Antibody Fv mutants against an Enterococcus bacteriocin immunity protein

The site on this bacteriocin immunity protein poses a problem of mixed chemistry. Its largely helical surface sets tyrosines, a methionine and a histidine among lysines and acidic side chains. A binder has to cover nonpolar surface while compensating any polar group that it takes out of water.

Target sequence: MDKESKQLVHALYNSLGSNHEENYVELKEVLMKVYKKLDKPINDDLVMSRLVNYIYFKNLTQKLKFTEEQNQIITKMNEIAKTAGVNNAYKGYLGSVSQFD

Starting Fv: VH: QVQLVQSGAEVKKPGASVKVSCKGSGYTFTRFNIHWVRQAPGQRLEWIGEIDPDDGETYYNQKFKGRVTLTVDISASTAYMELSSLRSEDTAVYYCARGGDSPDSYFALAVWGQGTLVTVSS VL: DVVMTQSPLSLPVTPGEPASISCRSSQSVVDSIGINRLNWYLQKPGQSPQLLIYGASNRASGVPDRFSGSGSGTDFTLKISRVEAEDVGVYYCMQSSSTSTTFGQGTKVEIK

All structures and outcomes here are computed predictions, and none comes from an experiment. Numbering runs sequentially along each chain and follows no antibody scheme. Binder residues are marked heavy or light, and the others belong to the target. Each mutant is made from the current lead, initially the starting Fv.

1. With the current lead as the baseline, light S32W sharply lowers predicted affinity. Light Ser32, in CDR-L1, hydrogen-bonds to target Lys6. Tryptophan replaces the small hydroxyl side chain with a bulky ring system, and the mutant cannot be placed reliably on the target. The lost bond and crowding are both plausible causes. Serine stays.

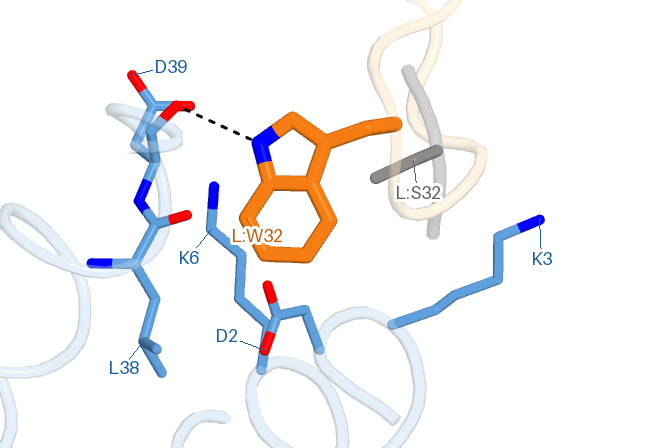
Light S32W near target Lys3, Lys6 and Asp39, with the old side chain in gray, the new one in orange and target residues in blue. Here and below, any dashes link polar atoms that lie close in one sampled model; the discussion ignores those that don't recur across predictions.

2. The modelled affinity conferred by heavy N33P trails that of the current lead by a wide margin. Heavy Asn33, in CDR-H1, only grazes target Lys36, so its contacts do not explain the loss, and the mutant gives no dependable complex to inspect. Proline restricts the backbone and lacks an amide hydrogen, which may distort the loop. The edit is dropped.

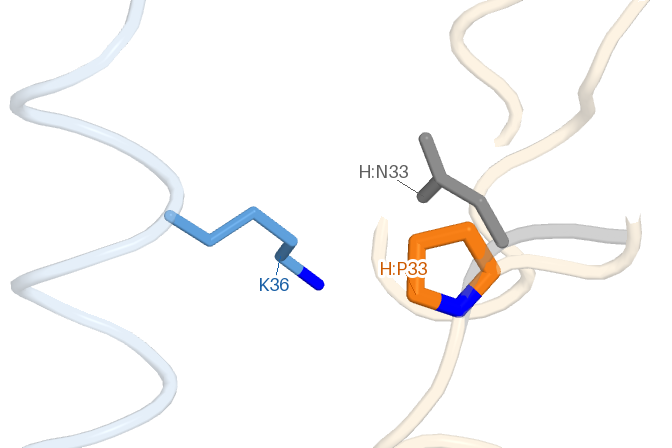
Heavy N33P beside target Lys36.

3. With heavy D104L in place, the binder is expected to hold the target far more loosely. Heavy Asp104, in CDR-H3, lies against target His10 and hydrogen-bonds to it. Leucine has a similar branched shape but cannot make that bond, and no clear binding mode emerges. His10 appears to need a polar partner here, and aspartate is retained.

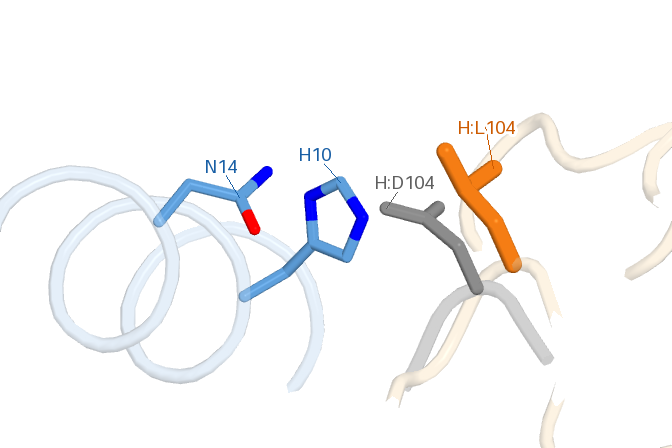
Heavy D104L laid onto the earlier design's pose, with target His10 and Asn14.

4. The edit light I33E is computed to be favorable for binding. Light Ile33, in CDR-L1, rests against target Lys6, Gln7 and Tyr35. Glutamate keeps that packing and adds hydrogen bonds to His10 and Tyr35, while heavy Asp104 gains one to target Asn14. Its methylene groups probably supply the packing while its carboxylate satisfies polar groups that isoleucine cannot. This mutant becomes the current lead.

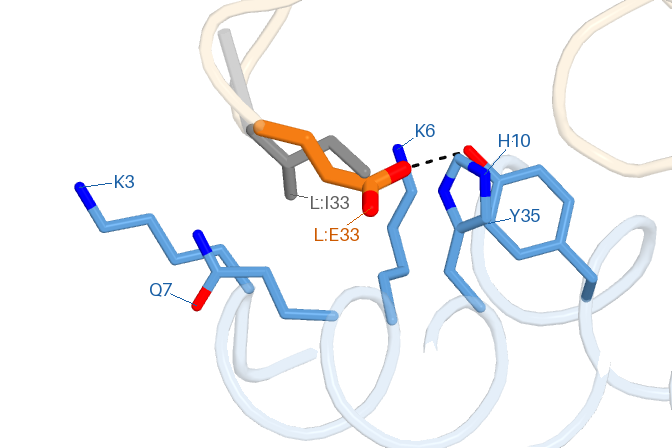
Light I33E among target Lys6, Gln7, His10 and Tyr35.

5. Heavy F107K: predicted binding improves over the current lead. Heavy Phe107, in CDR-H3, has no persistent contact with the target, whereas lysine forms a salt bridge with target Asp39. Light Arg37 gives up its own bridge to Asp39, but is also no longer close to the like charge of target Lys6. A similar repulsion between heavy Arg31 and target Lys33 disappears. The gain may therefore reflect a better overall arrangement of charges. The edit is carried forward with light I33E.

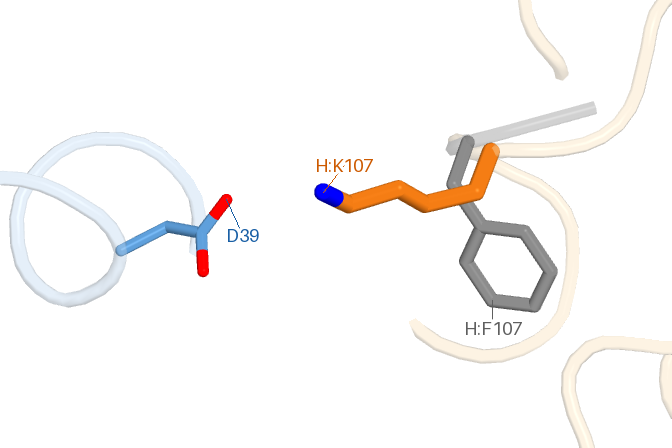
Heavy F107K and target Asp39.

6. Taking the current lead as the baseline, heavy R31M leaves predicted affinity about level. In this lead, heavy Arg31 of CDR-H1 leans on target Lys33 and makes a backbone hydrogen bond to Lys36. Methionine preserves both and extends the packing to Glu29 and Met32. The backbone bond evidently accepts either side chain, and the added packing brings no clear net benefit. Arginine stays.

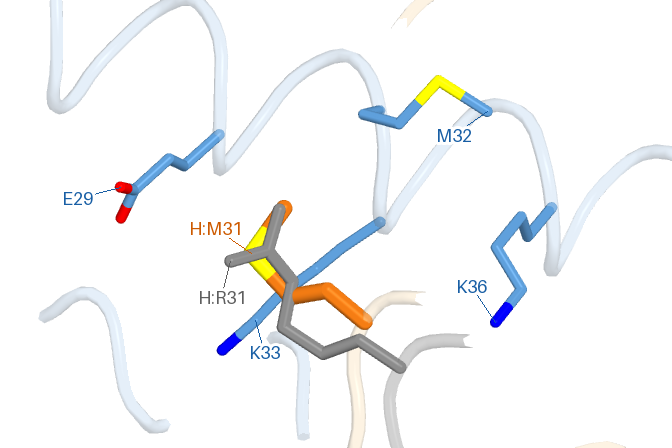
Heavy R31M with target Glu29, Met32, Lys33 and Lys36.

7. The computed affinity conferred by heavy P103G falls far below that of the current lead. Heavy Pro103, in CDR-H3, nestles among target His10, Tyr13, Met32 and Tyr35. With glycine, the placement of the binder becomes uncertain. Removing the ring probably leaves this largely nonpolar patch uncovered and may also loosen the loop. The lead is unchanged.

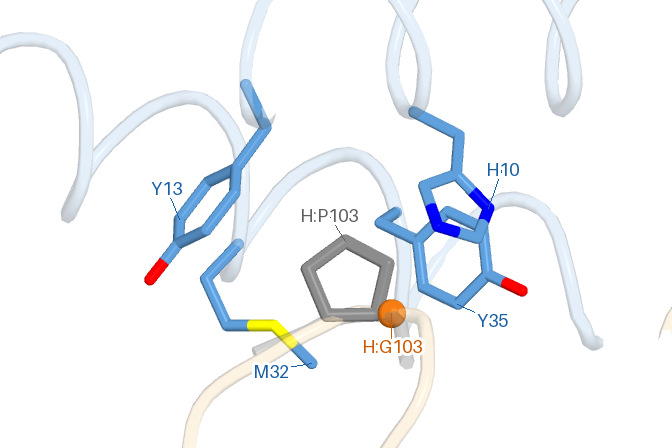
Heavy P103G superimposed on the earlier design's pose, with target His10, Tyr13, Met32 and Tyr35.

8. Once heavy D52N is introduced, the binder is predicted to bind much more weakly. Heavy Asp52, in CDR-H2, forms salt bridges with target Lys36 and Lys40. Asparagine is nearly the same size but neutral, and the mutant yields no trustworthy complex. The comparison suggests that the negative charge itself matters, and aspartate is kept.

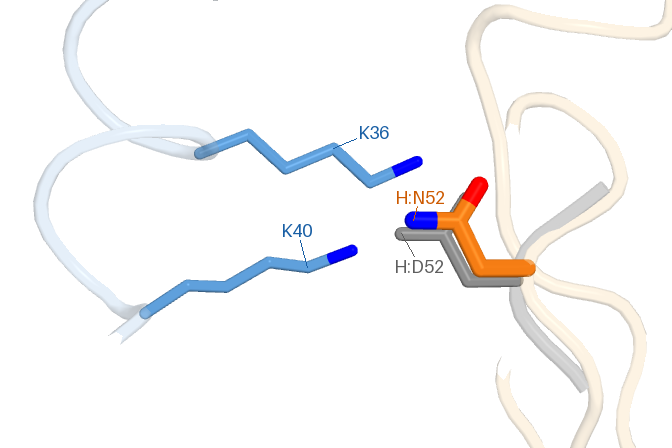
Heavy D52N laid onto the earlier design's pose, with target Lys36 and Lys40.

9. The paired edits heavy F32T and heavy S102D have a favorable effect on modelled binding. At heavy position 32, in CDR-H1, phenylalanine and threonine both merely brush target Lys36. In CDR-H3, heavy Ser102 sits against target Tyr13, and aspartate keeps that contact while adding a hydrogen bond. Heavy Arg31 also gains a hydrogen bond to Tyr13, and heavy Thr30 gains a backbone hydrogen bond to Lys36. The richer polar network could explain the improvement, but neither edit is tested alone. Both enter the current lead.

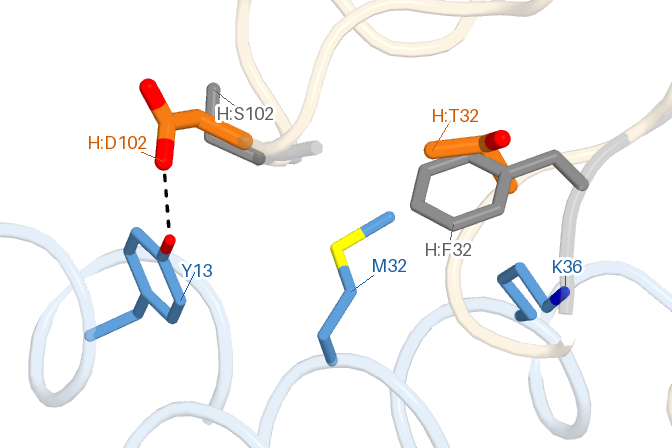
Heavy F32T and heavy S102D with target Tyr13, Met32 and Lys36.

10. Relative to the current lead, heavy Y106P greatly lowers expected affinity. Heavy Tyr106, in CDR-H3, lies across target Met32, Tyr35 and Lys36 and hydrogen-bonds to Asp39. The proline mutant has no well-defined bound arrangement. It lacks both the aromatic surface and the hydroxyl, and may bend the loop as well, so the causes cannot be separated. Tyrosine stays.

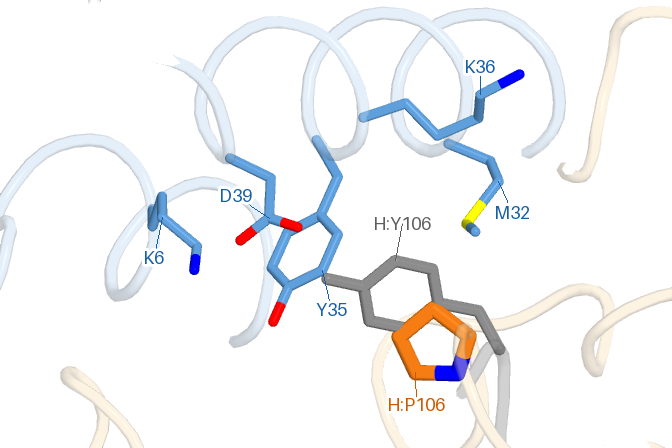
Heavy Y106P with target Met32, Tyr35, Lys36 and Asp39.

11. The predicted affinity conferred by heavy T28Y roughly equals that of the current lead. Heavy Thr28, in CDR-H1, makes only glancing contact with target Glu29. Tyrosine also reaches target Lys33 and Asp101, but just as lightly. The position seems too peripheral for the extra bulk to count, and the edit is not kept.

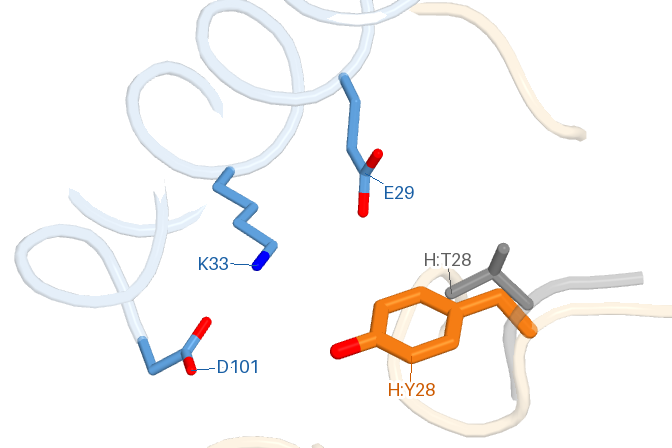
Heavy T28Y near target Glu29, Lys33 and Asp101.

12. With heavy P103L and light E33Y made together, the binder is modelled as binding far more loosely. In the lead, heavy Pro103 contacts target His10, Tyr13, Met32 and Tyr35. Light Glu33 now forms a salt bridge with target Lys6, alongside its packing and its hydrogen bonds to His10 and Tyr35. The double mutant cannot be positioned with confidence, and this result alone does not assign the loss to either edit. Neither is carried forward.

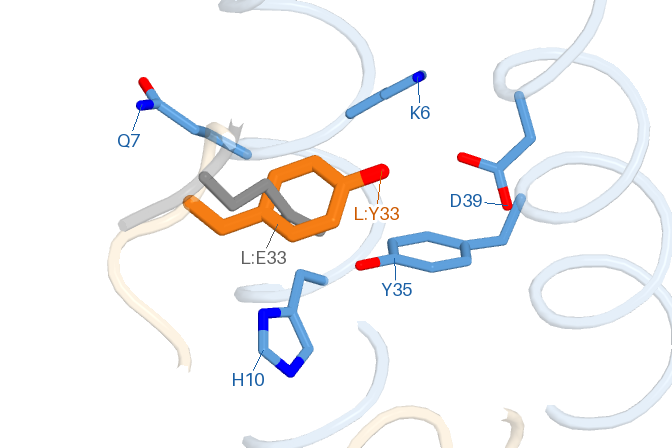
Light E33Y in the double mutant, with target Lys6, Gln7, His10 and Tyr35.

13. The edit light E33L is strongly unfavorable for predicted binding. Leucine packs against target Lys6, Gln7 and Tyr35, much as the original isoleucine does, but glutamate's salt bridge and hydrogen bonds are gone. Heavy Asp104 also loses its bond to target Asn14. Light Ile35 comes into contact with His10, yet nonpolar packing appears to be a poor substitute for the polar network. Glutamate stays.

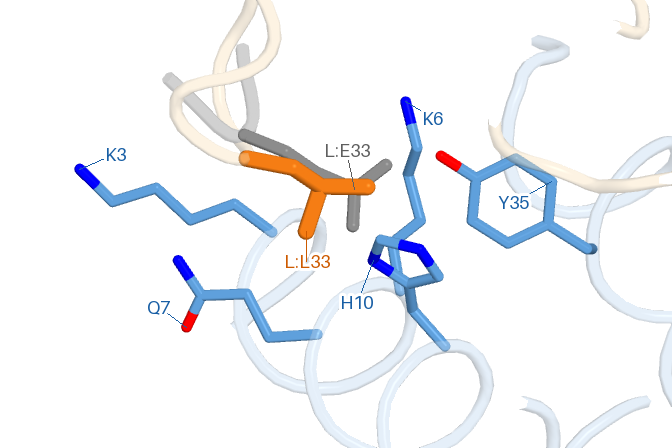
Light E33L among target Lys6, Gln7, His10 and Tyr35.

14. Light E33Y alone: computed binding deteriorates steeply versus the current lead. Tyrosine rests against target Lys3 and Lys6, without glutamate's salt bridge or its bonds to His10 and Tyr35. Light Ile35 again meets His10. A hydroxyl on a large ring apparently cannot stand in for the carboxylate, and the edit is dropped. It could account for the loss in mutant 12 by itself, which leaves the effect of heavy P103L unknown.

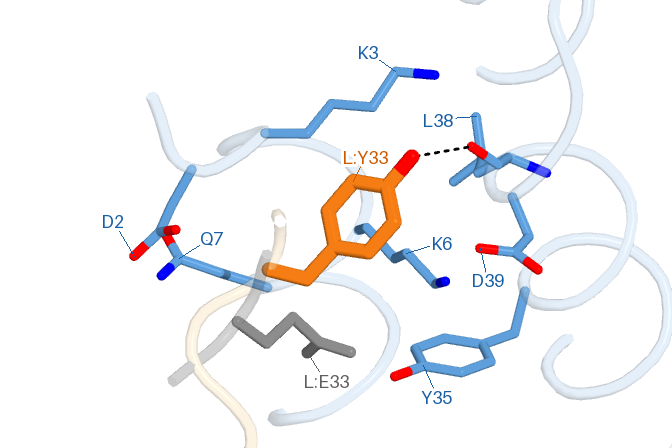
Light E33Y with target Lys3, Lys6, Gln7 and Tyr35.

15. With the current lead as the baseline, heavy P103I keeps predicted affinity about the same. Isoleucine retains proline's contacts with target His10, Tyr13 and Tyr35, and trades Met32 for Val9. Light Ser32 gains a hydrogen bond to target Lys6, and light Glu33 gains packing and a backbone hydrogen bond with Gln7. Set beside the glycine result, this suggests that nonpolar bulk matters more here than proline's ring constraint. The lead keeps proline.

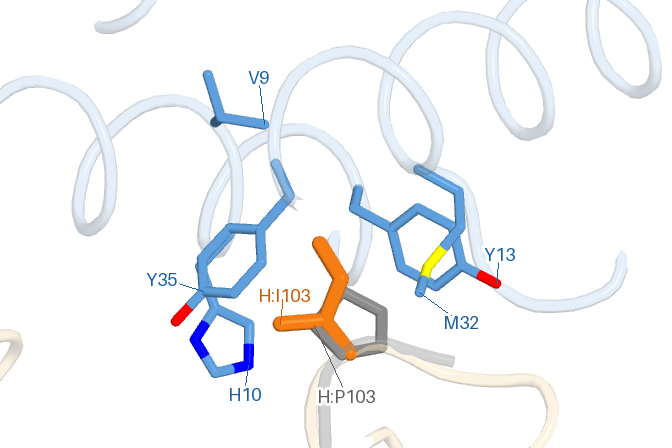
Heavy P103I among target Val9, His10, Tyr13, Met32 and Tyr35.

The best design overall is mutant 9, which carries light I33E with heavy F32T, S102D and F107K. Its complex is modelled with confidence, and its predicted binding is far better than that of the starting Fv.

Final Fv: VH: QVQLVQSGAEVKKPGASVKVSCKGSGYTFTRTNIHWVRQAPGQRLEWIGEIDPDDGETYYNQKFKGRVTLTVDISASTAYMELSSLRSEDTAVYYCARGGDDPDSYKALAVWGQGTLVTVSS VL: DVVMTQSPLSLPVTPGEPASISCRSSQSVVDSEGINRLNWYLQKPGQSPQLLIYGASNRASGVPDRFSGSGSGTDFTLKISRVEAEDVGVYYCMQSSSTSTTFGQGTKVEIK

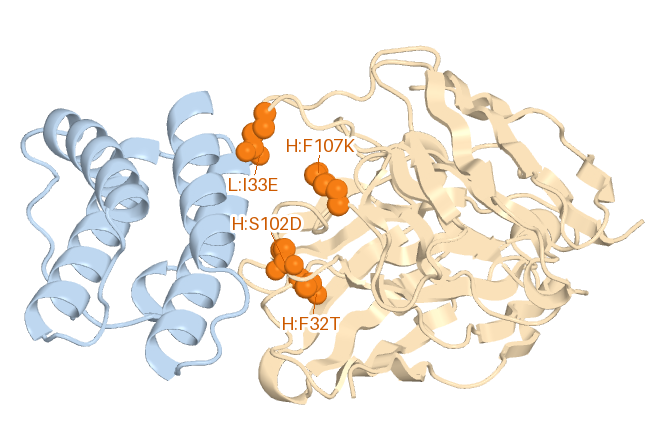
The whole final complex, with the target in pale blue, the binder in pale orange and the side chains that differ from the start as orange spheres.

The predictions favor a nonpolar center surrounded by well-matched polar groups. At the center, heavy position 103 needs a side chain such as proline or isoleucine to cover target His10, Tyr13 and Tyr35. Heavy Tyr106 supplies aromatic packing across Met32, Tyr35 and Lys36, plus a hydrogen bond to Asp39.

Around that center, they favor carboxylates: light Glu33 for target Lys6, His10 and Tyr35, heavy Asp104 for His10 and Asn14, and heavy Asp52 for Lys36 and Lys40. Heavy Asp55 and heavy Glu57 also pair with Lys40 in the final model, though neither is varied. Target Asp39 is well served by lysine at heavy position 107. Heavy Asp102, facing Tyr13, is supported only in combination with heavy Thr32.

The predictions argue against uncharged replacements for light Glu33, heavy Asp52 or heavy Asp104. They also disfavor glycine at heavy position 103, proline at heavy positions 33 and 106, and tryptophan in place of light Ser32. Extra contact from tyrosine at heavy position 28 or methionine at heavy position 31 is tolerated, but offers no expected gain.